The target, a bacterial 3-hydroxyacyl-ACP dehydratase, had the sequence: MRLTNGLFIIESIQDTEGGFEAVLRTNPEHPIYKAHFPGSPITPGVCIIQAAGELLEKILNRKLYLKTVKNVKFLSVIIPEEGKKIRYSFSNIAEDENGVKTQVVVSDDSTVYAKISLIFSNERL

The starting design, a 63-residue minibinder, had the sequence: DILKELKKLFKKYSKIIEKSTGNKVKSKKEKRKDKDGKEFEVEAFYVYINGEKYPLGFFLPIN

Computed backbone of the complex, before any changes:
């Protein structure tokens, strides 16, 4: 299931001094919210993790396979709204021949939604 | 169906989280309200990491 072409819509990806920042727009019309939940749309935490991987693959232009979730904190639910933007901030990116690890903060101007530490493999696991 | 795909995705990430942390993903019932104030129950999932509880932001309908 790909998420950054429908659940979230990529508006920009920019280099930062410490890594990368992606700005995404939420999509309250996405079919996921008919199931999770009617009248109470909540972005599933697994979709937030999946989108981080998809963004990192786009940033690094290579296929990645999630190997390890070193830490995951979902601090606030992401409720989709028309025109709402969220940021994926990637930092502490360390690459080697086997893969890449990074820290990810998902936020907007008023809220931190998630803090995630991930390790990806370059090879299918 | 979309709920089936969400469950499949959740199972994938739960296995990775359990392997990474050494702890099982657990659940408990939570009550939620829709926009009309109607209550419904969900199964809310979480994991302990170094003794601290982390909600996973994933829910399944019970009703």

The site comprised the target's Ile32, a loop bearing His36 and Phe37, a helix beginning at Gly45 and Val46, and strand residues from Leu66 to Phe74. The binder met it with its first helix and a three-stranded sheet. All structures and binding outcomes described here were predicted computationally, not measured. Each variant was built on the current lead, the best design so far, and its changes were kept only if it surpassed that lead.

The first variant, combining Tyr54→Gln, Gly57→Ala and Leu60→Glu, was predicted to bind far more tightly than the start and became the current lead. Tyr54 had rested against target Lys73; glutamine also reached target Val72 and hydrogen-bonded to the backbone of Phe74. The backbone bond to target Gly45 passed from binder position 57 to Leu56, suggesting that the strand had shifted, while position 60 remained peripheral. No single change could be credited.

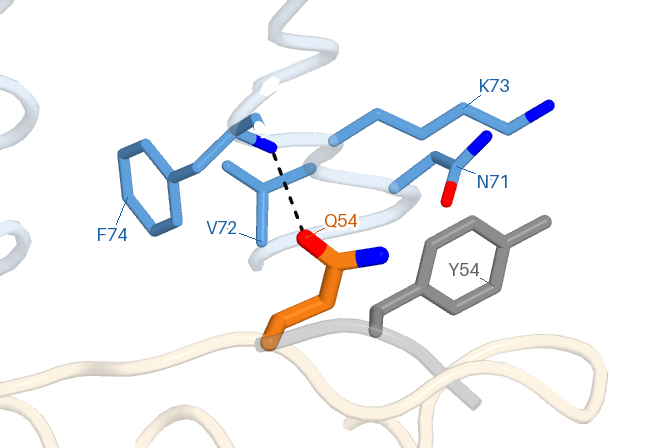
Tyr54→Gln beside target Asn71, Val72, Lys73 and Phe74, with the old side chain gray, the new one orange and the target blue. The close-ups each come from a single predicted structure, whose polar contacts are dashed; the text follows the consensus of the predictions, so the two can differ.

Under Leu56→Ile and Phe58→Pro, the modelled interface became weaker. Both positions kept their backbone hydrogen bonds, but position 58 lost contact with target Ile42. Proline and β-branched isoleucine may have constrained the strand unfavorably.

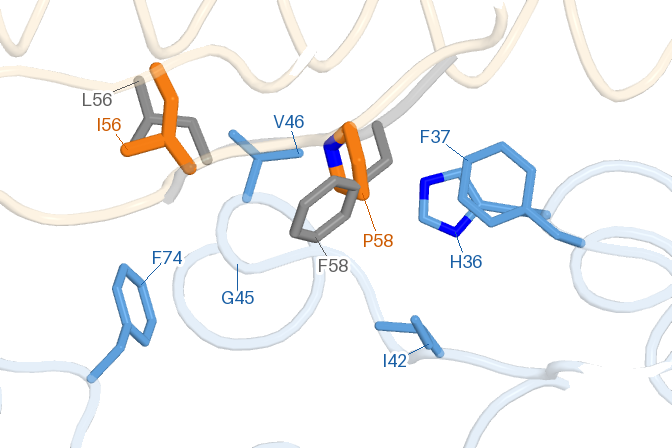
Leu56→Ile and Phe58→Pro with target His36, Phe37, Ile42, Gly45 and Val46.

The variant with Leu6→Ile, Asp34→Gln and Glu60→Phe was a poorer predicted binder than the current lead. Leucine had lain against target His36 and Pro44, whereas isoleucine met Ile32 instead. Gln34 gained a hydrogen bond to the target's Pro38 backbone and Phe60 settled against target Phe37, but these additions evidently did not compensate.

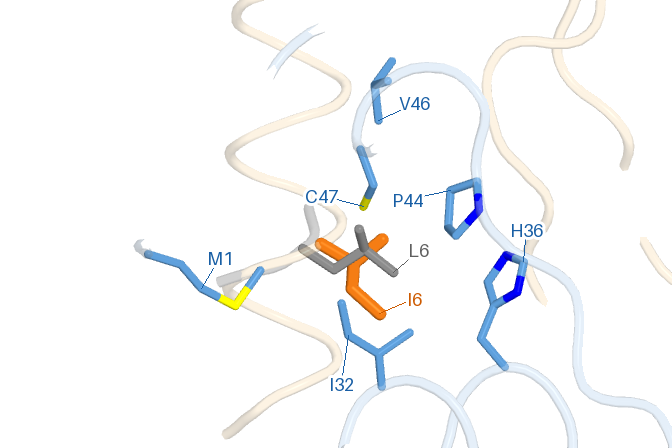
Leu6→Ile near target Ile32, His36 and Pro44.

Phe10→Tyr with Pro55→Asn was computed to be probably indistinguishable from the current lead, which was retained. Either ring at position 10 only grazed target Val46. Asn55 loosened proline's contact with target Phe74, but binder Gln54 took up contact there, perhaps offsetting the loss.

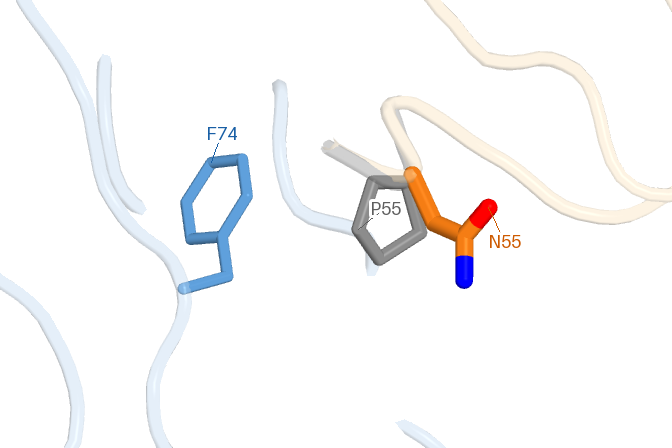
Pro55→Asn beside target Phe74.

With Glu5→Ile, Leu9→Arg and Tyr13→Asp, the predicted interface became far weaker. Position 5 still touched target Met1. Arg9 hydrogen-bonded to target Gln50 but gave up leucine's contacts with Val46 and Cys47, and Asp13 lost nearly all of tyrosine's hold on target Val46, Ile49, Gln50 and Leu66. Two charges probably suited this largely nonpolar patch poorly.

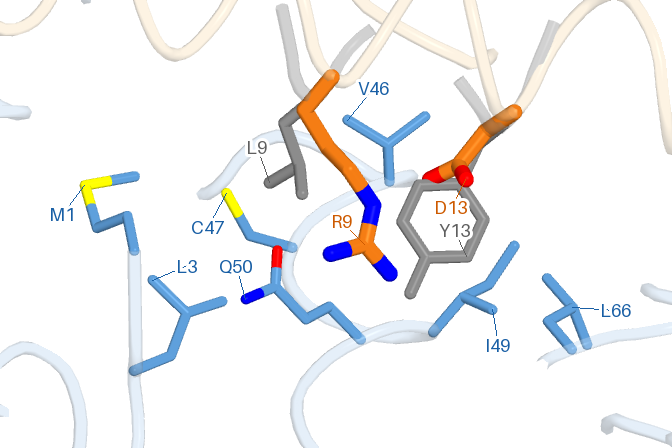
Leu9→Arg and Tyr13→Asp facing target Val46, Cys47, Ile49, Gln50 and Leu66.

The Ile16→Thr, Phe59→Met variant was expected to be a much worse binder than the current lead. Threonine still met target Leu66, though with less nonpolar surface, and methionine exchanged the ring's contact with target His36 for a glancing one with Phe37. These modest differences did not fully explain so large a decline.

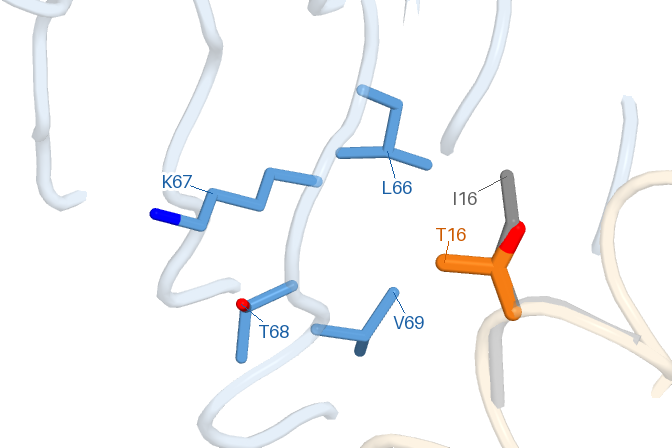
Ile16→Thr near target Leu66, Lys67, Thr68 and Val69.

Ser20→Gly with Asn50→Ala was predicted to give looser binding. Serine had hydrogen-bonded to the backbone of target Val69, and asparagine to target Asn71. Both bonds disappeared, plausibly weakening the binder's attachment along the target strand.

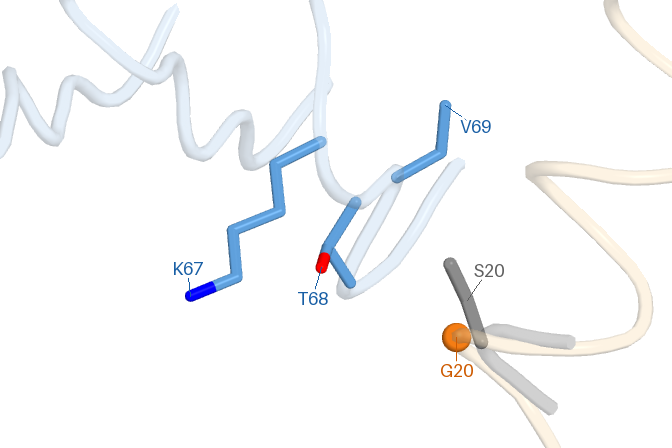
Ser20→Gly beside target Lys67, Thr68 and Val69.

Under Phe40→Tyr and Pro55→Tyr, the modelled interface became stronger, and this variant became the current lead. Tyr40 preserved the ring's contacts with target Phe37 and Ser40 and added a hydrogen bond to that serine. Tyr55 only skimmed target Gly45 and Phe74, so the new hydroxyl at position 40 was the likelier cause, although it was not tested alone.

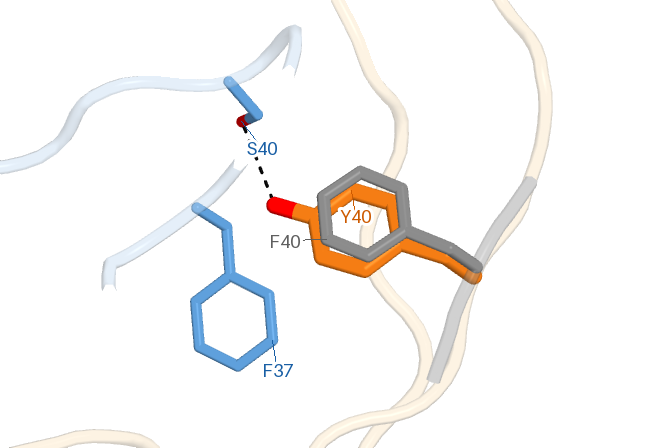
Phe40→Tyr with target Phe37 and Ser40.

The variant carrying Ala57→Gln and Phe59→Met was a worse predicted binder than this new lead. Both positions made only faint contact before and after, glutamine brushing target His36, Pro44 and Val46, and methionine target Phe37. The contacts did not explain the loss.

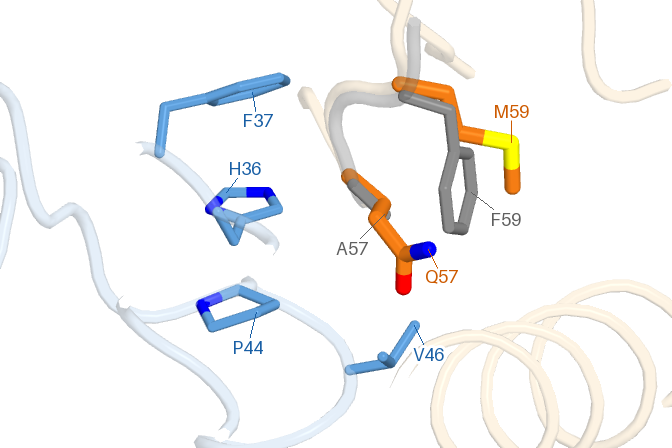
Ala57→Gln and Phe59→Met near target His36, Phe37, Pro44 and Val46.

Ile16→Val, Leu56→Phe and Glu60→Gln together were computed to bind far more loosely. Phe56 kept its backbone bonds and extended to target Val46, Ile49, Val72 and Phe74; Val16 added target Thr68, and Gln60 drew closer to target Phe37. More contact therefore did not mean a better fit, possibly because the ring crowded the interface.

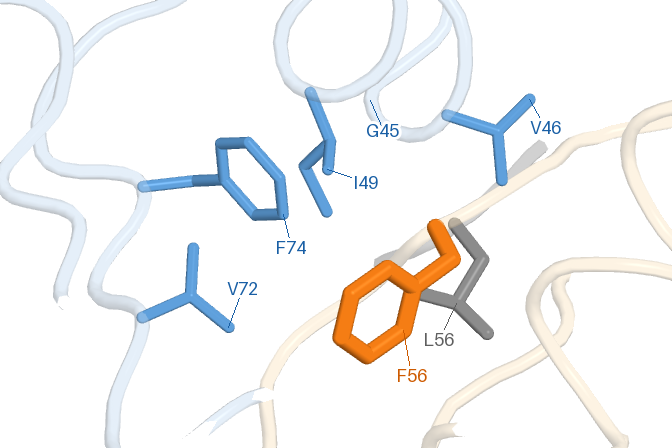
Leu56→Phe among target Gly45, Val46, Ile49, Val72 and Phe74.

With Ile2→Met and Leu6→Val, the predicted interface became weaker. Methionine added target His30 to isoleucine's contacts, but the shorter valine kept only target Ile32, losing His36 and Pro44. As with isoleucine earlier, a β-branched residue at position 6 seemed to lack leucine's reach.

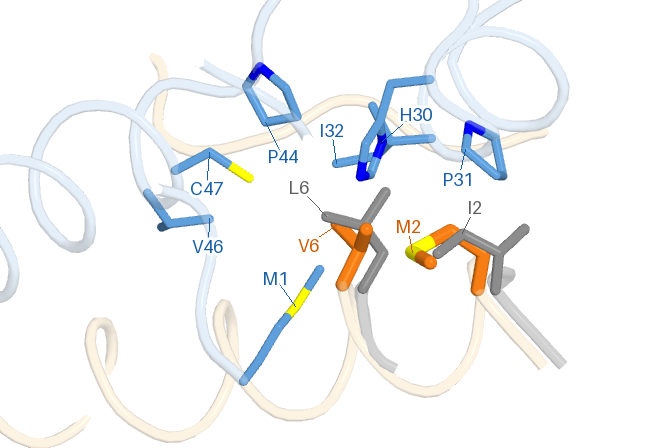
Ile2→Met and Leu6→Val near target Met1, His30, Pro31, Ile32 and Pro44.

The Tyr13→Ile, Phe58→Tyr variant was expected to bind about as well as the current lead and was not adopted. Isoleucine retained target Val46 and Ile49 but lost Leu66 and the hydrogen bond to Gln50, while Tyr58 reproduced phenylalanine's contacts. Nonpolar bulk at position 13 thus appeared more important than the hydrogen bond.

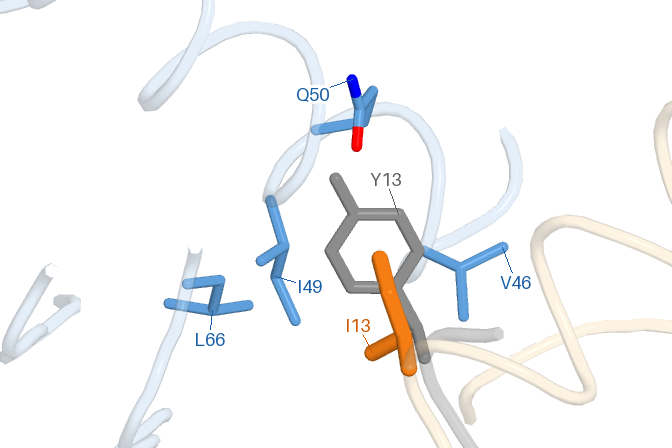
Tyr13→Ile facing target Val46, Ile49, Gln50 and Leu66.

Tyr13→His, Asp34→Lys and Leu56→Ile were predicted to loosen binding. Histidine lost target Leu66 and bonded to the Val46 backbone instead of Gln50, Lys34 moved against target Gly39, and Ile56 lost the backbone bond to target Gly45. That lost bond or the more polar ring at position 13 could have been responsible.

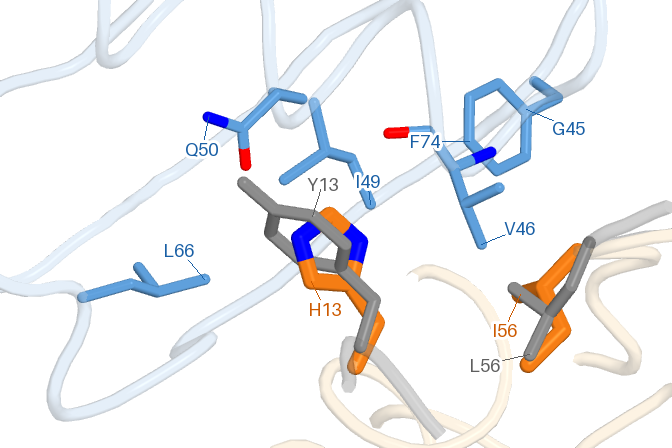
Tyr13→His and Leu56→Ile with target Gly45, Val46, Ile49, Gln50 and Leu66.

Under Leu6→Trp and Lys35→His, the modelled interface became weaker. Tryptophan reached target Val46 and Cys47 but left His36, and binder Tyr13 lost its bond to target Gln50, suggesting that the bulky ring displaced the helix. His35 also forfeited lysine's backbone bond with target Gly39.

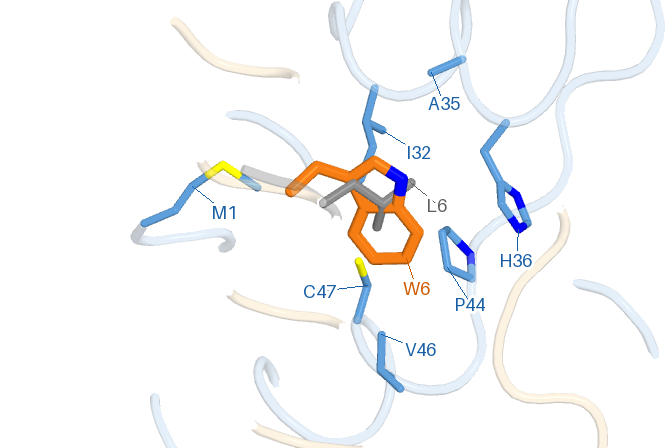
Leu6→Trp among target Ile32, His36, Pro44, Val46 and Cys47.

The variant with Glu5→Lys and Ser20→Asp was a far poorer predicted binder. Lys5 still met target Met1, and Asp20 still bonded to the target's Val69 backbone, though it now leaned on Thr68. The contacts changed too little to explain the result; partial burial of a carboxylate or the charge reversal may have contributed.

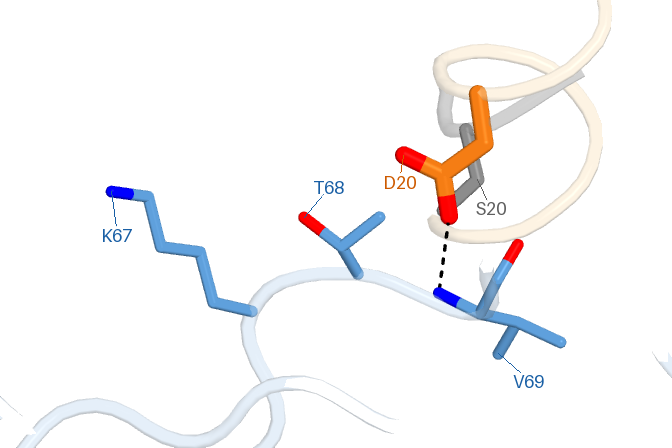
Ser20→Asp beside target Lys67, Thr68 and Val69.

Leu56→Tyr with Glu60→Asp was computed to bind far more loosely than the current lead. Tyr56 kept its backbone bonds and pressed against target Val46 and Phe74, while binder Phe58 lost its close fit against target His36. Asp60 remained marginal. Crowding at position 56 was again plausible, although both aromatic variants had also altered Glu60.

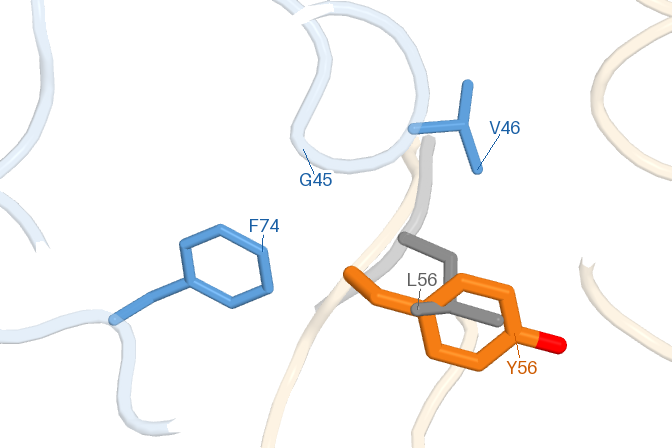
Leu56→Tyr with target Gly45, Val46 and Phe74.

With Leu6→Lys, Ile49→Thr and Gln54→Asn, the predicted interface became far weaker. All three new residues hydrogen-bonded to the target backbone: Lys6 at Ala35, Thr49 at Val72, and Asn54 at Val72 and Phe74. Yet position 6 lost target Ile32 and Pro44, and position 49 left target Asn71. The polar gains probably did not repay the lost nonpolar contact.

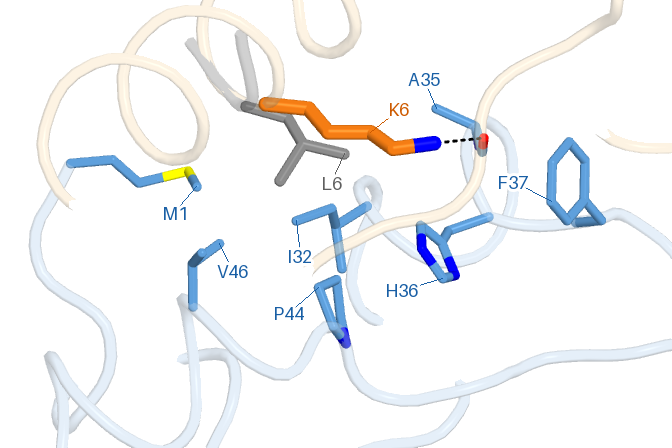
Leu6→Lys near target Ile32, Ala35, His36 and Pro44.

The best design overall carried Phe40→Tyr, Tyr54→Gln, Pro55→Tyr, Gly57→Ala and Leu60→Glu. Its interface was modelled with confidence, and it was predicted to bind far better than the start. Its sequence was: DILKELKKLFKKYSKIIEKSTGNKVKSKKEKRKDKDGKEYEVEAFYVYINGEKQYLAFFEPIN

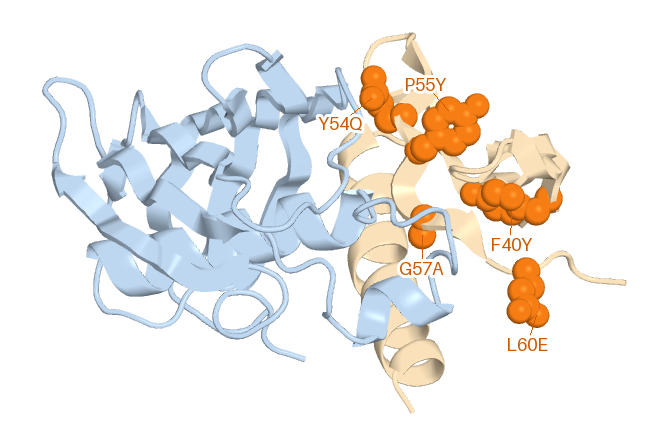
The final complex, with the target pale blue, the binder pale orange and the side chains differing from the start as orange spheres.

Because every variant combined changes, the preferences at individual positions remained inferences. On the binder's helix, the predictions favored a nonpolar face: leucine at position 6 against target Ile32, His36 and Pro44, leucine at 9 and tyrosine or isoleucine at 13 over target Val46, and isoleucine at 16 against target Leu66. Around this face they favored neutral hydrogen-bonding side chains, with binder Ser20, Tyr40, Asn50 and Gln54 meeting target Val69, Ser40, Asn71 and Phe74, respectively. In the binder's third strand they favored leucine at 56, bonded through its backbone to target Gly45 and Val46, and an aromatic ring at 58 against target His36 and Phe37. They disfavored variants with charges at binder positions 6, 9, 13 or 20, large rings or β-branching at 6 or 56, smaller residues at 16, proline at 58 or methionine at 59.